Q: The target is a thioredoxin family protein from Gammaproteobacteria: MKKIRIYVRRGCHLCERLLEELMPLVRDQMLLDVVDIESRSEWKEKFKTQIPVVEYEGKFVCRYKLDVSAIRRILANLGES

The starting nanobody, numbered sequentially along its chain, is: EVQLVESGGGLVQPGGSLTLSCAASGFTFSFALMAWYRQAPGKKRELVAGIFGSIPLYYMDSVKGRFTISRDNAKNSVYLQMNSLRAEDTAVYYCAAQIYPRGGDEEAYDYWGQGTLVTVSS

Backbone model:
């Protein structure tokens, strides 16, 4: 099952909100891979104040607010490889 | 001091239900990545379900539709509702936590409870 990654930080209300919106869209089709940017200095330096960030297969998808259209495109393409 | 204490295990017949509880203390519970693992005798420990905040992130395929992970931040507790239990669900169930989420790998869980035994037998 494919993974979709969400970069988050402690105390991030936008992160919680984005996760609440994302989970029902990807349920049973993708695994949510939640990571705290404080876990690695490279993540902390890269993302600093620009969270939450959604990433799929190493590529940027959206930040701050969920891009539902982008998620739906990803889901539509899961059957094409 | 970080503590995870499981309870609710026991003997149950096939088709029965149990609710496991994990009481957590010593860390900021609301941001932790919490999981239930299980280990049957002679088998590798396996991830059963994971939760972040109130959002279930993962269920192993064989338990989907039968088990539900949930969390009560006011009680600093994680629950695993187990329905339609089968003999293959017999295992010691462990609560585990990542205080700083680093993904779903077992090695990333820093803290573990002592486990609670679930036996499914007629």
């Amino acid at each position: 099952m494919k993974k979709i990654r969400i970069y988050v930080r402690r105390g991030c209300h936008l992160c919680e909100r984005l996760l609440e919106e994302l989970m029902p869209l990807v349920r049973d089709q993708m695994l949510l891979d939640v990571v705290d940017i404080e876990s690695r200095s490279e993540w902390k330096e890269k993302f600093k104040t620009q969270i939450p960030v959604v990433e799929y297969e190493g590529k940027f998808v959206c930040r701050y607010k969920l891009d539902v259209s982008a998620i739906r495109r990803i889901l539509a393409n899961l059957g094409e490889s | 001091e970080v503590q995870l204490v499981e309870s609710g295990g026991g003997l149950v017949q096939p088709g029965g239900s149990l609710t496991l509880s994990c009481a957590a203390s010593g860390f900021t519970f609301s941001f932790a990545l919490m999981a239930w693992y299980r280990q049957a005798p002679g088998k590798k420990r396996e991830l059963v379900a994971g939760i972040f905040g109130s959002i279930p992130l993962y269920y192993m395929d064989s338990v989907k539709g039968r088990f539900t992970i949930s969390r009560d931040n006011a009680k600093n507790s994680v629950y695993l509702q187990m329905n339609s239990l089968r003999a293959e669900d017999t295992a010691v169930y462990y609560c585990a936590a990542q205080i700083y989420p680093r993904g779903g790998d077992e090695e990333a869980y820093d803290y573990w409870g002592q486990g609670t035994l679930v036996t499914v037998s007629s």

A: Every structure described here, like every gain, loss or lack of change, is computed rather than measured.

Q: What does F31Y/Y100R do to the binder in the first round?

A: Predicted affinity increases, and this variant becomes the parent sequence, the best so far and the basis for further replacements. The start has no reliable placement on the target. Now Y31 in CDR1 lies against target R9, R10 and D36, hydrogen bonding to D36 and the R10 backbone. R100 in CDR3 meets target D36, E38 and S39, an acidic patch that plausibly suits its positive charge. Neither replacement can be credited alone.

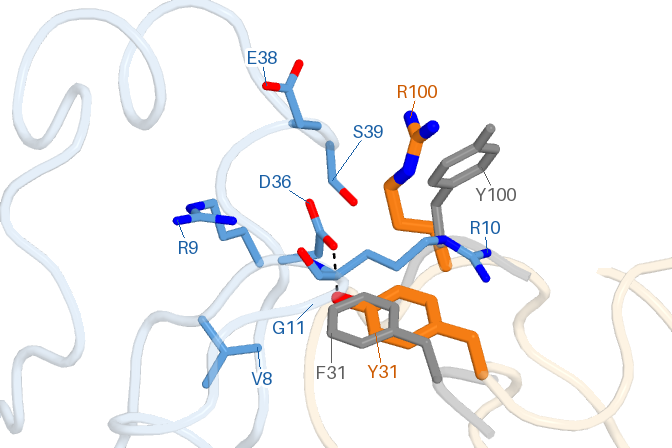
F31Y/Y100R near target R9, R10, D36 and E38, with old side chains gray, new ones orange and target residues blue. The close-ups each come from a single predicted structure, whose polar contacts are dashed; the text goes by what most predictions agree on, which may be fewer bonds.

Q: What about Y58W/R100Q?

A: The predicted effect is strongly negative, so the parent sequence stays. Binder Y58 rests on target L31 and binder R100 on the acidic patch, but the variant cannot be placed reliably. Losing the positive charge may contribute, though the two effects are not separated.

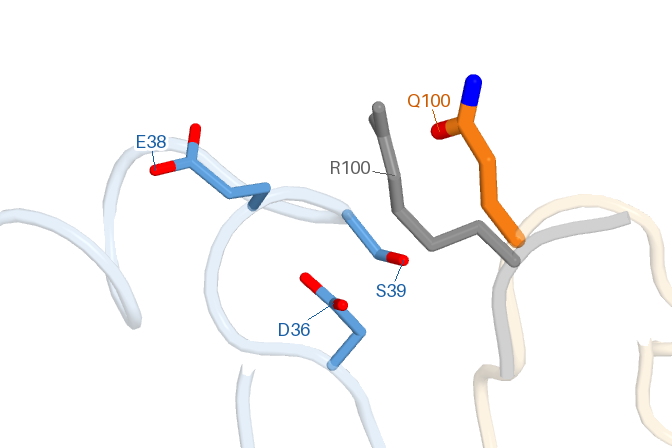
R100Q laid onto the parent's pose, beside target D36, E38 and S39.

Q: How does Y31F/P101A fare?

A: It is predicted to destabilize the complex and is dropped. Binder F31 contacts target V8, R9 and R10 but, lacking the hydroxyl, loses tyrosine's hydrogen bonds. Binder A101 keeps proline's contact with target V34 and backbone pairing with D36, while losing the hydrogen bond to S39. Binder R100 gains a salt bridge to target E38 but also nears the similarly charged target R10.

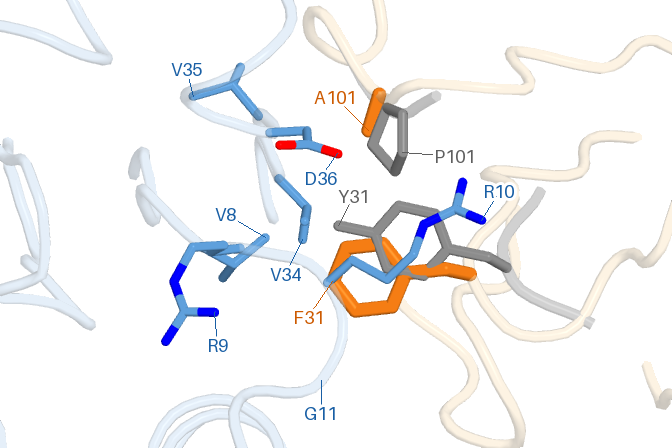
Y31F/P101A with target V8, R9, R10, V34 and D36.

Q: And P101G alone?

A: Predicted affinity decreases sharply, with no dependable binding mode left. Binder P101 sits against target V34 while its backbone hydrogen bonds to target D36 and S39. Glycine removes the ring and frees the backbone, which probably makes that CDR3 arrangement harder to hold. Proline stays.

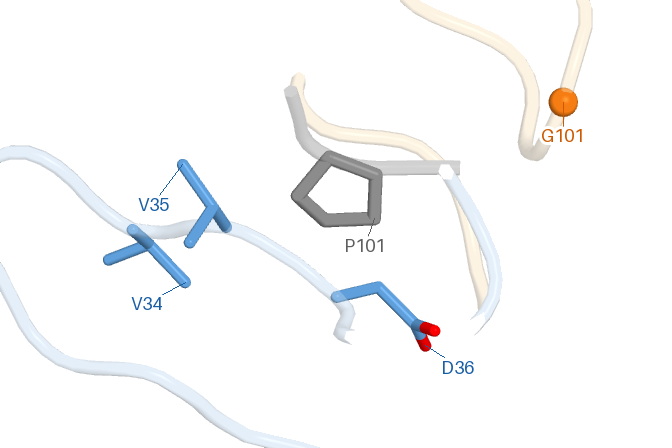
P101G laid onto the parent's pose, near target V34, V35 and D36.

Q: What happens with G103I?

A: The predicted effect is strongly negative, and glycine is retained. Binder G103 makes a backbone-to-backbone hydrogen bond with target V34, whereas the variant has no convincing placement. A branched side chain may crowd this close approach or disfavor the loop shape it needs.

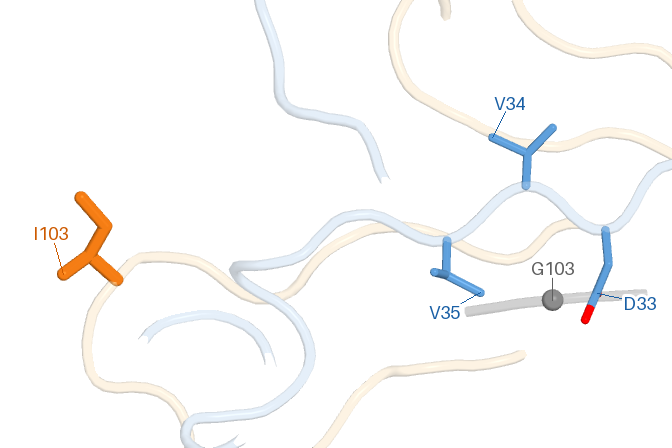
G103I superimposed on the parent's pose, beside target D33, V34 and V35.

Q: What comes of I55K/Y59W in CDR2?

A: The pair is predicted to destabilize the complex greatly and is discarded. Binder I55 nestles against target L19, E20 and M23, while binder Y59 only grazes target R27. The variant's contacts are uncertain. A charged lysine beside leucine and methionine is a plausible cost, but the bulkier tryptophan could also matter.

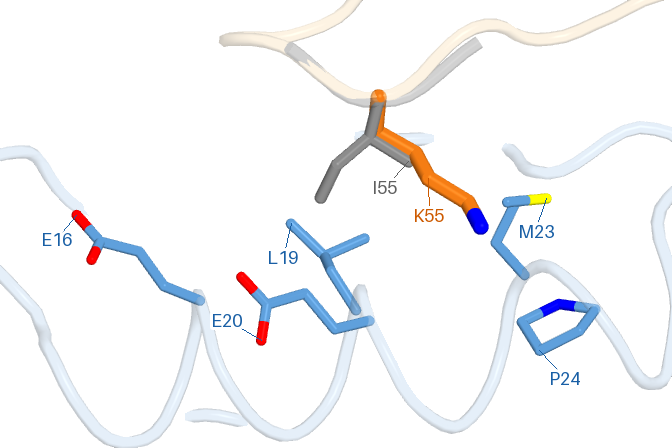
I55K laid onto the parent's pose, near target L19, E20 and M23.

Q: How does Y31F/R100T/P101A/G103I compare with the parent sequence?

A: Predicted affinity decreases steeply, so none of these is kept. No trustworthy complex emerges. The set removes the binder hydroxyl that bonds to target R10 and D36 and the charge facing the acidic patch, and alters both residues whose backbones pair with target V34 and D36. The costs may accumulate, although G103I is already very damaging alone.

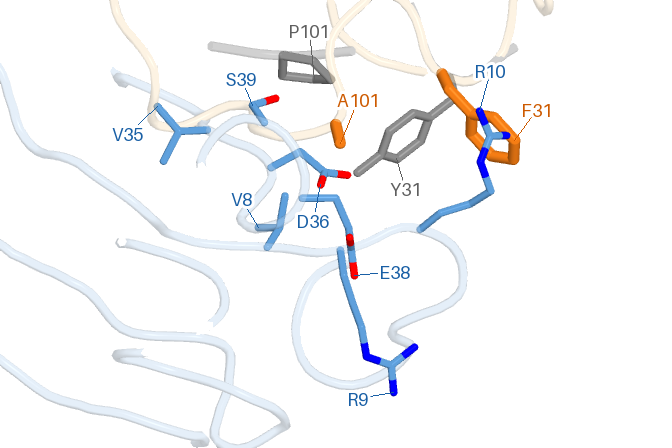
Y31F/P101A overlaid on the parent's pose, with target R9, R10, D36 and S39.

Q: What does F52P do?

A: Its predicted effect is strongly negative, leaving the parent sequence unchanged. Binder F52 covers target L19 and V34, a hydrophobic surface well suited to an aromatic ring. Proline offers less reach and may distort CDR2, which could explain why the variant finds no clear position.

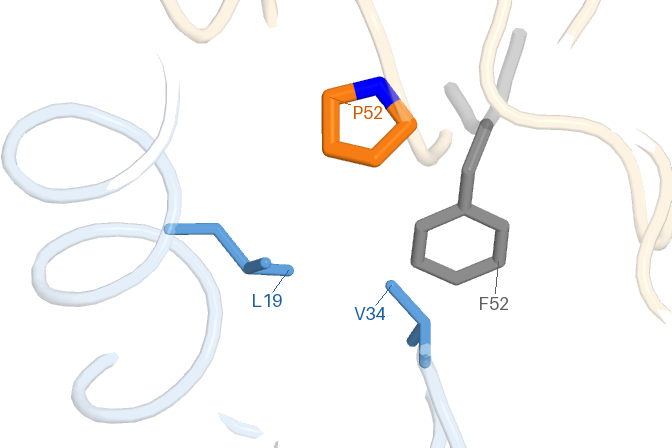
F52P beside target L19 and V34.

Q: And F52I/P101L?

A: Predicted affinity decreases greatly, and the pair is set aside without a credible binding mode. Both original residues touch target V34, and binder F52 also reaches target L19. Since both replacements are nonpolar, hydrophobicity alone seems insufficient: the flat ring, proline's rigidity or both may be needed.

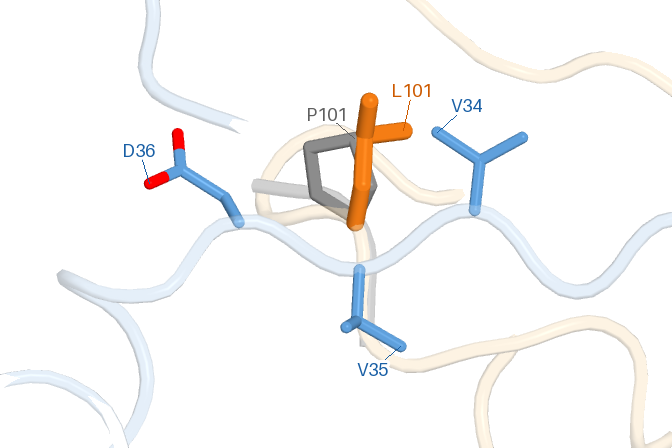
P101L beside target V34, V35 and D36.

Q: What is the result of Y31F/F52Y/Y58W/I99E?

A: It is predicted to stabilize the complex and becomes the parent sequence. Binder Y52 keeps target L19 and V34 and adds V8. At binder position 58, where tyrosine leans on target L31, tryptophan hydrogen bonds to the target L32 backbone. Binder E99 bonds through its backbone to target R10, where isoleucine has no lasting contact.

Binder F31 gives up tyrosine's hydrogen bonds and retains only target R10. Binder R100 stops resting on target S39, moves against the like-charged R10 and forms a salt bridge with D36. The gains apparently outweigh the losses, but no single replacement is isolated.

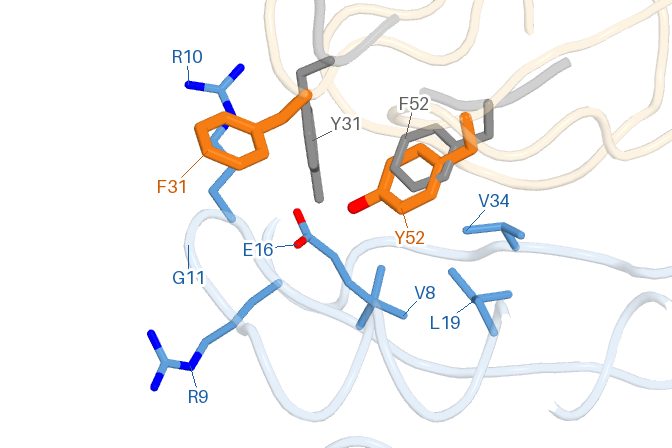
Y31F/F52Y with target V8, R10, L19 and V34.

Q: How does G104L fare on this parent sequence?

A: Predicted affinity decreases sharply, so it is not adopted in this round. The backbone of binder G104 hydrogen bonds to target D33. With leucine, the nanobody sits differently and L104 lies against target M23 and R27. The new contacts seem to come at the expense of the earlier arrangement.

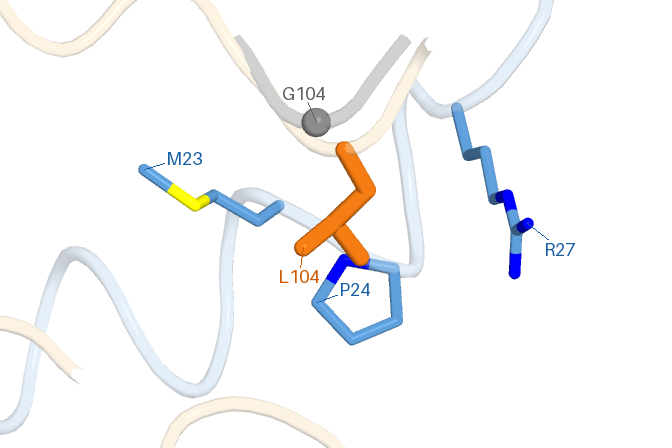
G104L with the old binder laid onto the new pose, near target M23, P24 and R27.

Q: What about G53L?

A: The predicted effect is positive, and L53 joins the parent sequence. Glycine at this CDR2 position makes no consistent contact, whereas leucine reaches target E16. It probably rests on the nonpolar stretch of the glutamate side chain, extending the binder's hold on the helix that also carries target L19.

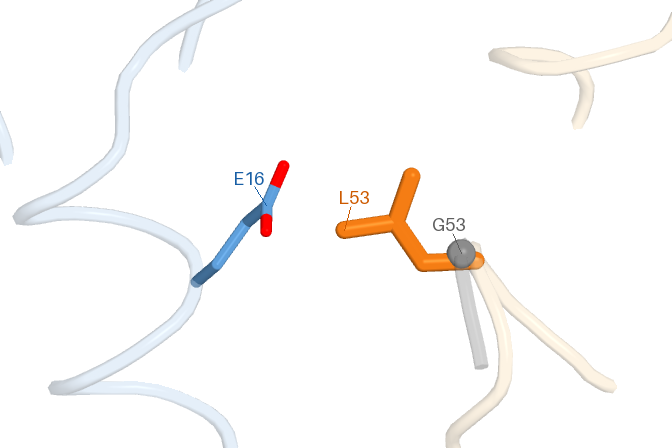
G53L beside target E16.

Q: And G104L with L53 in place?

A: Now predicted affinity increases, and the replacement is carried forward. Binder L104 trades glycine's hydrogen bond for packing against target K3, L31 and D33. Binder K64, in the framework, gains contact with target D28, and binder P101 with target V35. In exchange, binder R102 leaves target S39, binder G103 loses its bond to target V34, and binder D105 its salt bridge to target K3.

Only L53 distinguishes the two G104L variants. It may anchor CDR2 well enough for CDR3 to accommodate leucine without the whole nanobody shifting.

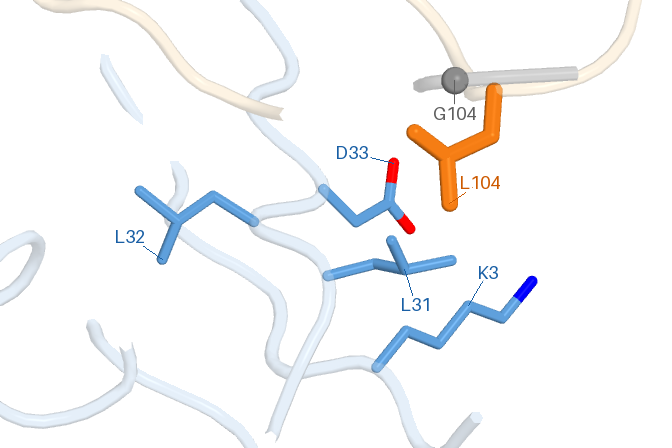
G104L among target K3, L31, L32 and D33.

Q: What does T28Q/R100Y/P101G/R102H do?

A: The predicted effect is negative, and the parent sequence stands. Binder Q28 only brushes target R10, which threonine contacts more fully. Binder Y100 stays against target R10, D36 and E38 but loses the D36 salt bridge and the backbone bond to S39. Binder G101 keeps its backbone bonds but not proline's packing with target V34 and V35. Binder H102 adds target S39 to the existing W43 contact, while binder W58 slips off target L31. Several of these losses could share the blame.

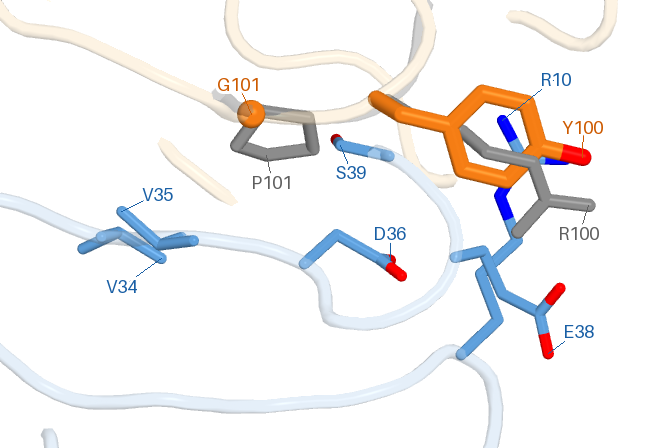
R100Y/P101G with target R10, V34, V35, D36 and E38.

Q: How does Y52N/W58Q turn out?

A: It is predicted to destabilize the complex severely and is rejected. Binder Y52 covers target V8, L19 and V34, and binder W58 lies on target L31 while bonding to the L32 backbone. The variant has no well-defined placement. Smaller amides can hydrogen bond, but presumably cannot replace those broad aromatic surfaces.

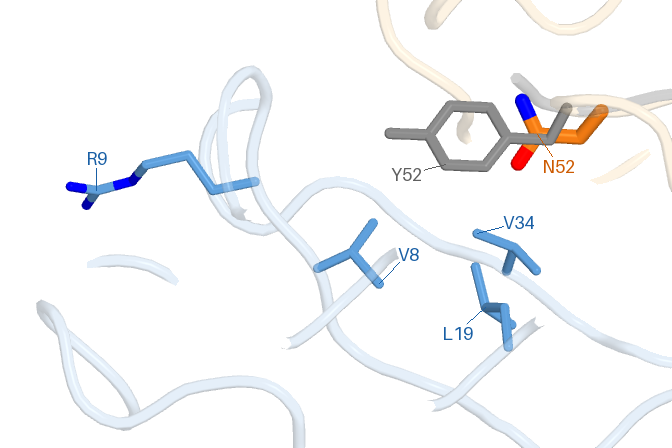
Y52N near target V8, R9, L19 and V34.

Q: What about L33V/W58Y/P101G/G103I?

A: Predicted affinity decreases greatly, with no reliable complex, so the parent sequence is kept. Binder L33 only skims target V34, and binder G103 lightly meets target D33 to V35. The other replacements remove the indole that bonds to target L32 and the proline against V34 and V35. P101G and G103I are each harmful alone on an earlier parent sequence, making them likely contributors.

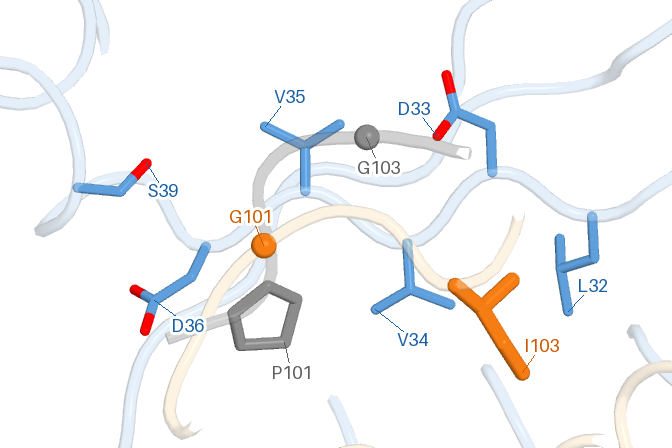
P101G/G103I laid onto the parent's pose, along target D33, V34, V35 and D36.

Q: And E99Y?

A: The predicted effect is negative, so glutamate stays. Either residue bonds to target R10 through its backbone. Binder R102 gains contact with target S39, while binder T28 loses target R10. These contacts do not clearly explain the decrease, though a negative charge may help near target R10 and binder R100.

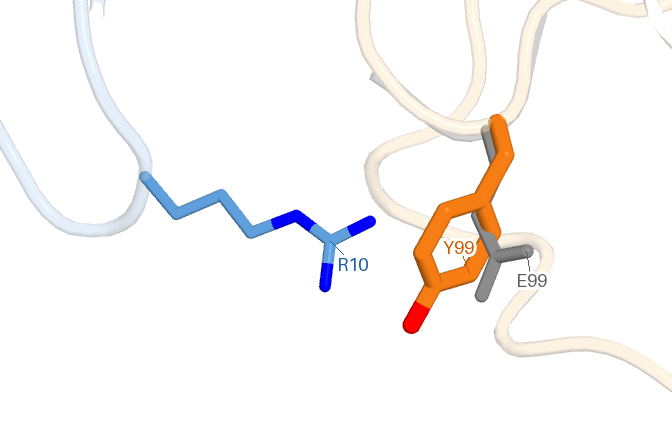
E99Y beside target R10.

Q: Which design is best overall?

A: The one carrying F52Y/G53L/Y58W/I99E/Y100R/G104L relative to the start. Its predicted affinity is far higher, and its interface is modelled with confidence. Its sequence is: EVQLVESGGGLVQPGGSLTLSCAASGFTFSFALMAWYRQAPGKKRELVAGIYLSIPLWYMDSVKGRFTISRDNAKNSVYLQMNSLRAEDTAVYYCAAQERPRGLDEEAYDYWGQGTLVTVSS

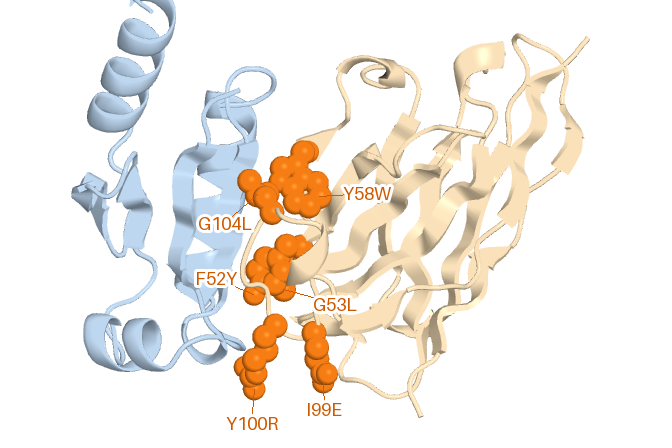
The whole final complex, with the target pale blue, the binder pale orange and side chains that differ from the start as orange spheres.

Q: What does this target want from a binder?

A: In CDR2, the predictions favor aromatic and aliphatic side chains: binder Y52 over target V8, L19 and V34, L53 against target E16, I55 on target L19, E20 and M23, L57 on target L32 and V34, and W58 at target L31 and L32.

In CDR3, they favor glutamate at 99 near target R10, arginine at 100 for the acidic patch, proline at 101 with its backbone paired to target D36, and glycine at 103. Leucine at 104 helps only with L53 present. Around the edges, binder T28 and F31 meet target R10, binder R102 meets target W43, and binder K64 forms a salt bridge with target D28.

The predictions argue against proline at 52, glycine at 101, isoleucine at 103 and tyrosine at 99. Small polar residues at 52 and 58 and lysine at 55 also look unfavorable, though that evidence comes only from combined replacements.